# Substitutions in a minibinder against UPF0102 protein B5E84_09530

The target is the bacterial UPF0102 protein B5E84_09530.

Target sequence: MNNRRKGSIREHLAAAYLAEQGLEILEYNYRTARGEIDLVAREGDTLVFVEVKYRKDSRMGFPQEAVTRSKQQTIRQTAAAYLAERTEGAGHPCRFDVVAVLGEEITWIRNAF

Starting binder sequence: VAPGLRFDDEPFSLEEQREALQLARGVIRRARRARRAPRLTPDLRKVARAAQRLLDAVLRDVRADARARQ

Every structure and binding outcome described here is a computed prediction, and none comes from measurement.

1. The first design changes the binder's D to P at position 8 and A to L at position 50, and its predicted affinity is far lower than that of the start. In the starting binder, loop residue D8 hydrogen-bonds to target H12 and the G7 backbone, while A50 in helix 2 rests against target A16 and Y17. Leucine may be too large for that space, but the variant cannot be placed reliably, so neither substitution can be singled out.

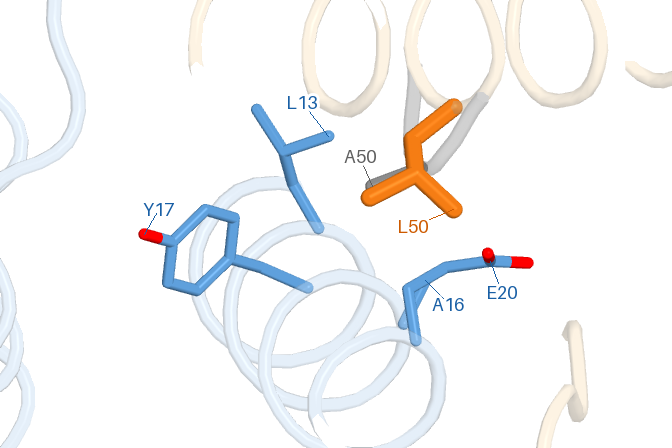
A to L at binder position 50 beside target L13, A16, Y17 and E20, with the old side chain gray, the new one orange and target residues blue. The close-ups each come from a single predicted structure, whose polar contacts are dashed; the description keeps to bonds found in a majority of the models.

2. With F to I at position 7, R to E at position 30 and D to M at position 43, the binder underperforms the start by a wide margin in silico. Originally, binder F7 contacts target H12 and A16, binder R30 forms salt bridges with target E104 and E105, and binder D43 hydrogen-bonds to target Y17 and Q21. No dependable complex emerges, though glutamate could repel the acidic pair, and methionine is a poor substitute for aspartate as a hydrogen-bond acceptor.

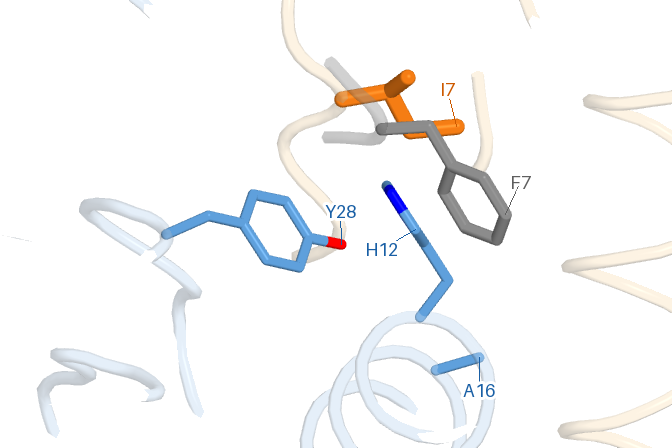
F to I at binder position 7, with target H12, A16 and Y28.

3. Two substitutions in helix 1, G to Y at position 26 and R to Q at position 30, give a design predicted to bind much worse than the start. Binder G26 only grazes target E104, next to the salt bridges made by binder R30. Crowding by the new ring and loss of the positive charge are both plausible causes, but the variant's binding mode is unresolved.

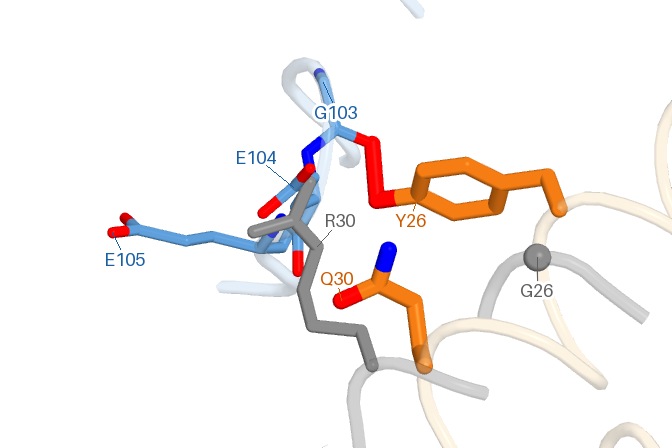
G to Y at binder position 26 and R to Q at position 30, with target G103, E104 and E105.

4. Combining D to P at position 8 with V to Q at position 47 yields higher predicted affinity than the start. Binder P8 gives up the aspartate's hydrogen bonds but still touches target K6 and H12. Binder Q47 keeps valine's contact with target Y17 and reaches strand residue I106, hydrogen-bonding to its backbone. The longer, polar side chain may explain the gain, and proline's presence here points to the leucine as the likelier problem in design 1. Both substitutions are carried forward in the current lead.

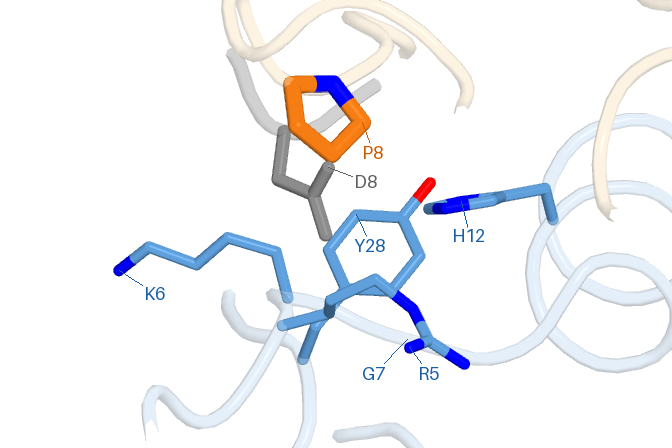
D to P at binder position 8, with target R5, K6, G7, H12 and Y28.

5. A design with A to V at position 20, K to Q at position 46 and A to W at position 50 is far inferior to the current lead by the score. In the lead, binder A20 meets target I9, and binder K46 meets target E20 and Q21. The new contacts are too uncertain to read, but a second large residue at binder position 50 again suggests limited room against target A16 and Y17.

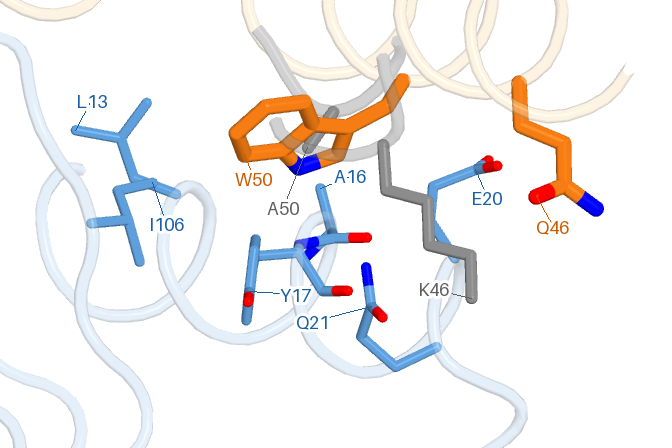
A to W at binder position 50 and K to Q at position 46, with target residues including A16, Y17, E20 and Q21.

6. Next come F to Y at position 7, R to K at position 30 and L to S at position 54, and predicted affinity is much lower than the current lead's. The binder sits differently on the target. Its residue 7 leaves target H12, its K30 lacks the arginine's salt bridge to target E105, and its S54 loses the leucine's contact with target L13. Reduced nonpolar packing may contribute, although the shift obscures the individual effects.

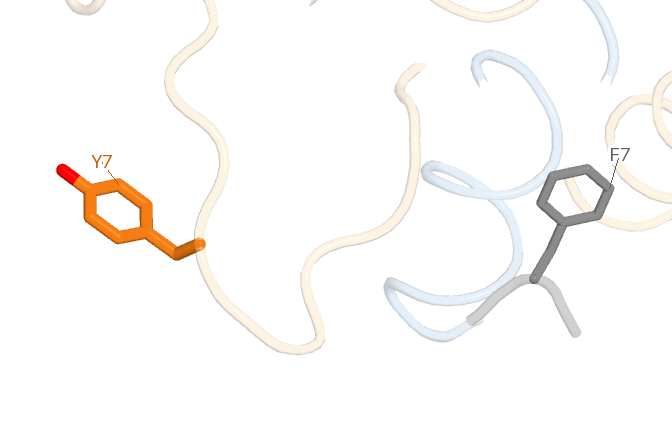
F to Y at binder position 7, with the old binder laid onto the new pose and no target residue near enough to draw.

7. Substituting A to G at position 20, K to N at position 46 and R to Y at position 53 produces a design that outperforms the current lead in silico. Binder G20 retains only a faint contact with target I9, and binder N46 stays against target E20 without the lysine's hydrogen bond to target Q21. Binder Y53, however, lies against target A16 and E20 and hydrogen-bonds to the latter, which the lead's arginine scarcely reaches. The ring and its hydroxyl may outweigh those losses. All three substitutions enter the current lead.

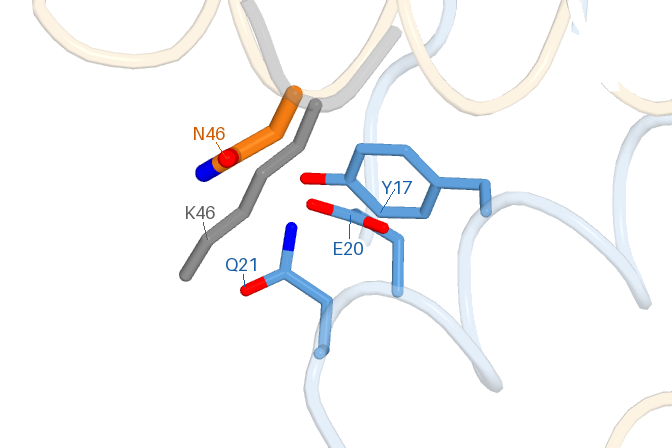
K to N at binder position 46, with target Y17, E20 and Q21.

8. After F to Y at position 7, N to H at position 46 and Q to F at position 47, the binder is predicted to bind far worse than the current lead. Its H46 trades target E20 for Y17 and Q21. Its F47 spreads across target L13, Y17 and E104 through I106, but the ring cannot make glutamine's backbone hydrogen bond. Binder Y7 again loses target H12, and binder Y53 loses its bond to target E20. Broader packing apparently does not repay these specific interactions.

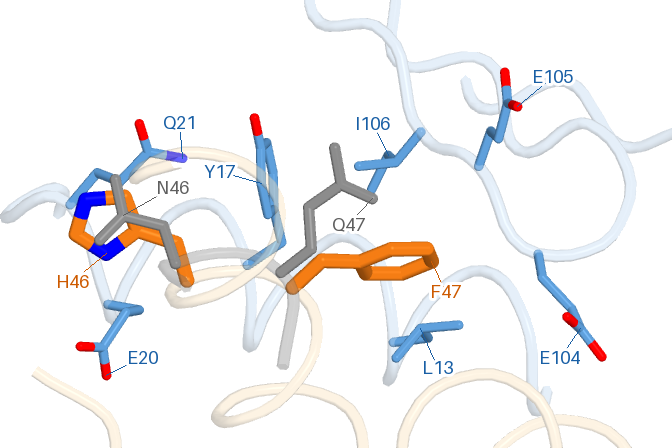
Q to F at binder position 47 and N to H at position 46, with target residues including L13, Y17, Q21 and I106.

9. The pairing of F to Y at position 12 with P to G at position 38 is superior to the current lead by the score. Binder Y12 preserves the ring's contacts with target I9 and H12 and adds a hydrogen bond to that histidine. This is a plausible source of the gain, since binder position 38 has no lasting target contact before or after. An indirect effect of glycine remains possible, as contacts also shift elsewhere: at target I25, binder L5 gains packing while binder G4 loses a backbone hydrogen bond. This design becomes the current lead.

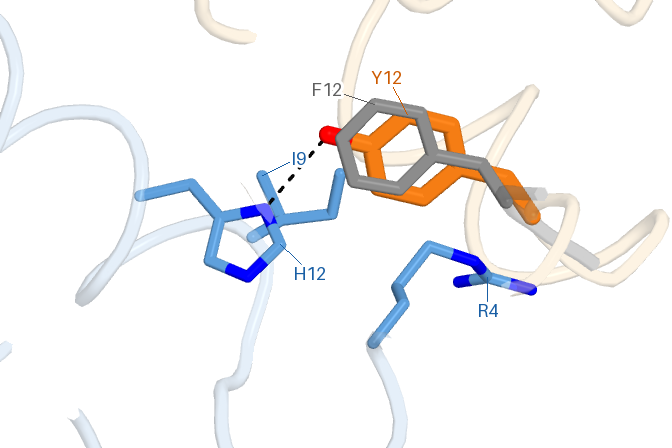
F to Y at binder position 12, with target R4, I9 and H12.

10. Changing Q to I at position 47 and L to F at position 54 leaves predicted affinity far lower than the current lead's. Binder I47 still touches target Y17 and I106 but makes no hydrogen bond to the I106 backbone. Binder F54 keeps target I9 and L13 and adds H12. With packing preserved, the missing bond is a reasonable suspect, though the larger ring may also fit less well.

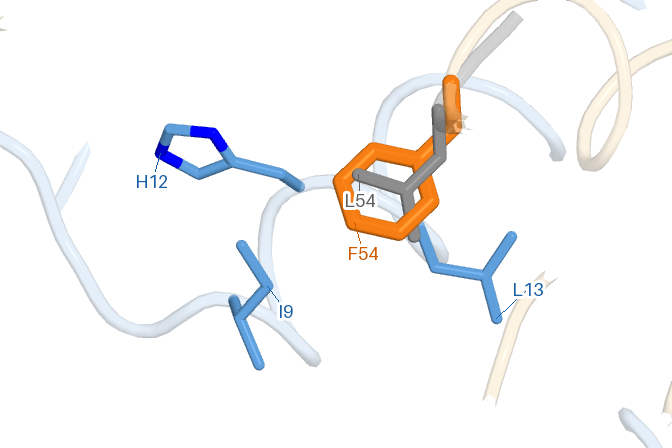
L to F at binder position 54, with target I9, H12 and L13.

11. With E to V at position 10, R to S at position 30 and R to L at position 33, the design performs about as well as the current lead in silico. Binder V10 exchanges polar contacts with target N3 and R5 for packing against target K6. Binder S30 replaces the salt bridge to target E105 with a hydrogen bond to E104, and binder position 33 loses a marginal contact. These charges appear replaceable, but the lead is unchanged.

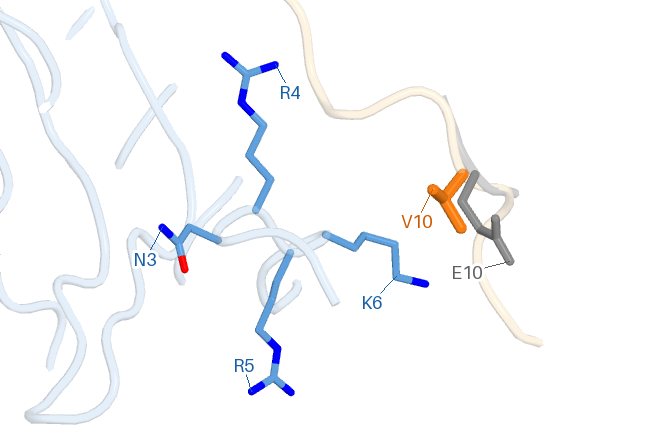
E to V at binder position 10, with target N3, R4, R5 and K6.

12. A design carrying P to V at position 8, A to L at position 50 and V to I at position 58 greatly underperforms the current lead in silico. In the lead, binder P8 rests on target Y28 and binder V58 just brushes target I9. No trustworthy arrangement is found for the variant, as with the earlier enlargements of binder A50. Crowding there is the simplest inference, although other substitutions accompany it each time.

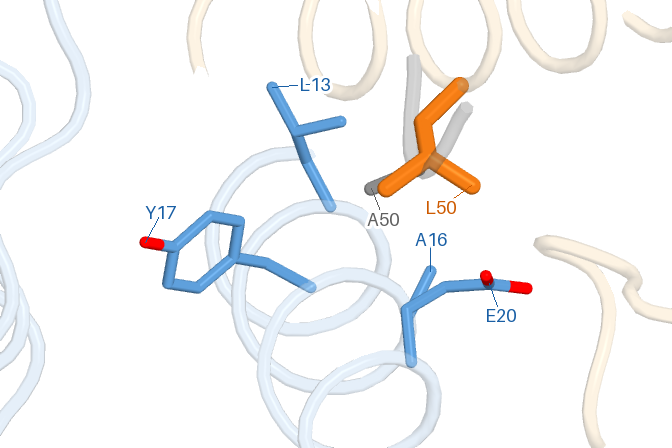
A to L at binder position 50, with target L13, A16, Y17 and E20.

13. Introducing D to P at position 9 and N to L at position 46 leaves predicted affinity essentially unchanged, and the current lead stands. Neither residue at binder position 9 engages the target consistently. Binder L46 keeps the contact with target E20 and adds Q21, suggesting that this position does not require a polar side chain.

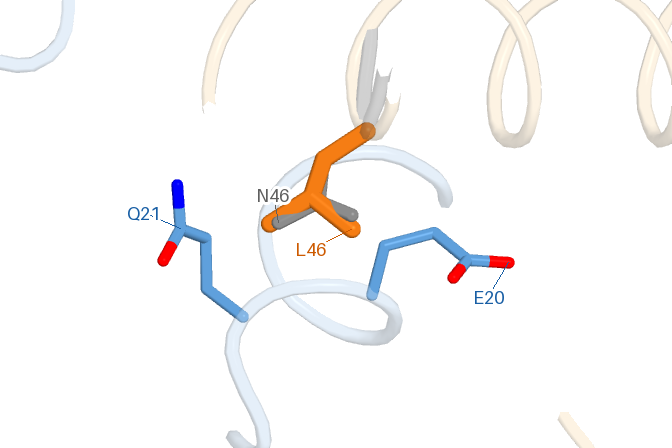
N to L at binder position 46, with target E20 and Q21.

14. The design with R to K at position 30 and N to F at position 46 is roughly level with the current lead by the score and is not adopted. Binder K30 touches target E104 and E105 without a salt bridge, while binder R33 gains one to target E104. Binder F46 covers target Y17, E20 and Q21, but binder D43 loses its hydrogen bond to that glutamine. The gains and losses may cancel.

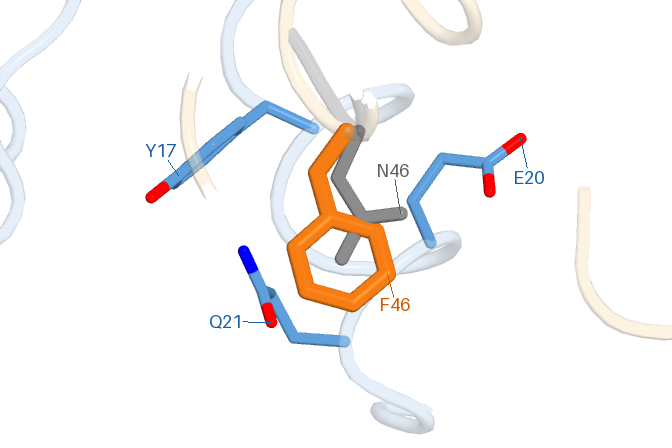
N to F at binder position 46, with target Y17, E20 and Q21.

15. Together, G to Y at position 26, D to T at position 43 and L to E at position 54 give a design predicted to bind much worse than the current lead. Binder L54 normally lies against target I9 and L13, a nonpolar patch where burying a carboxylate should be costly. Threonine may also disrupt the bonds to target Y17 and Q21, and the tyrosine recurs from design 3. Without a credible model of the complex, these causes cannot be separated.

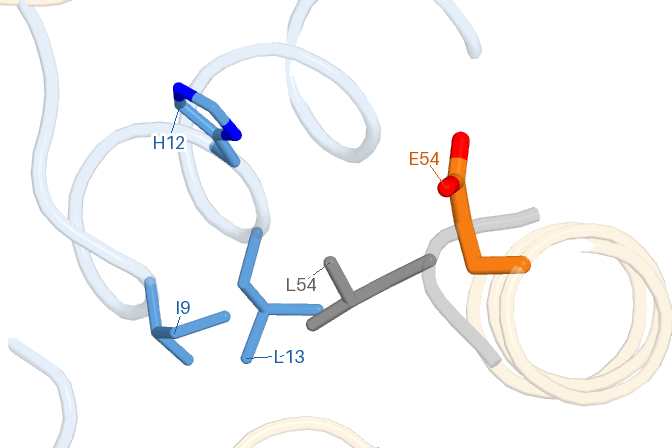
L to E at binder position 54, with the variant laid onto the earlier design's pose beside target I9, H12 and L13.

16. With L to M at position 5, E to W at position 16 and Q to W at position 47, the design is far inferior to the current lead by the score. Binder W16 covers target S8, I9 and H12, while binder W47 packs widely and hydrogen-bonds to the backbone of target E104 instead of I106. Meanwhile, binder M5 loses target A19 and I25, and binder R6 and P8 release target Y28. The added bulk seems not to compensate for a loosened loop and a displaced hydrogen bond.

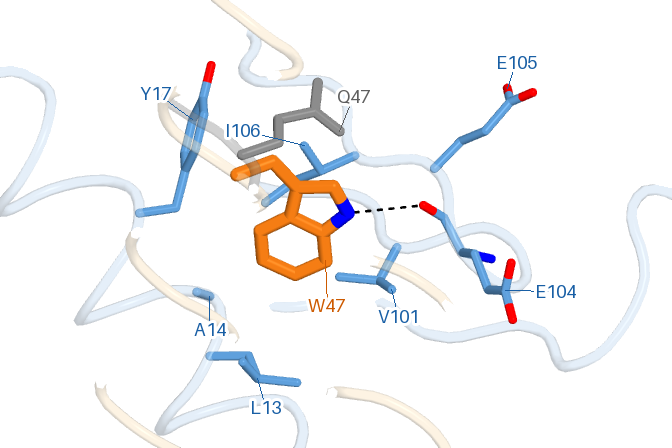
Q to W at binder position 47, with target residues including L13, Y17, V101, E104 and I106.

The best overall is design 9, whose predicted affinity is far higher than that of the start. It carries P8, Y12, G20, G38, N46, Q47 and Y53.

Final binder sequence: VAPGLRFPDEPYSLEEQREGLQLARGVIRRARRARRAGRLTPDLRNQARAAQYLLDAVLRDVRADARARQ

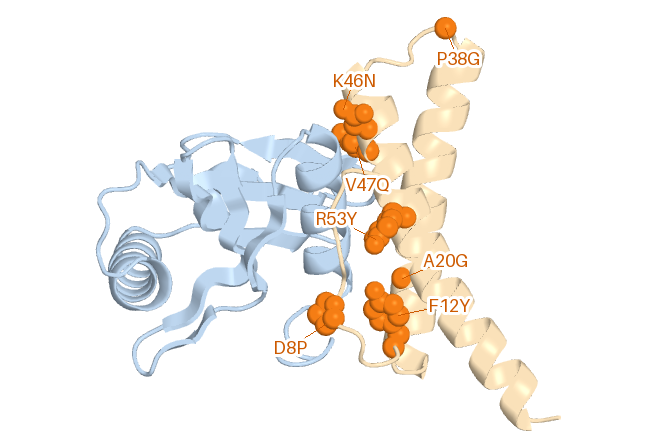
The whole final complex, with the target pale blue, the binder pale orange and side chains that differ from the start as orange spheres.

The predictions favor a binder that covers the target helix from I9 to Q21 with closely fitted side chains and well-placed hydrogen bonds. Because every design changes several residues, the preference at each position is an inference. Binder helix 2 does best with a small alanine at 50 against target A16 and Y17, leucine at 54 against target I9 and L13, aspartate at 43 bonding to target Y17 and Q21, and glutamine at 47 reaching the target I106 backbone. Tyrosine at binder position 53 also accompanies a gain, though it is not among the final model's main contacts. In the binder's opening loop, the favored residues are leucine at 5 against target A16, A19 and I25, and phenylalanine at 7 and tyrosine at 12 against target H12.

Binder positions 10, 30 and 46 accept some variety. The predictions disfavor designs that put bulk at binder position 26 or 50, replace the leucine at 54 with a polar or aromatic residue, or trade the glutamine at 47 for a hydrophobic side chain, even one that touches more of the target.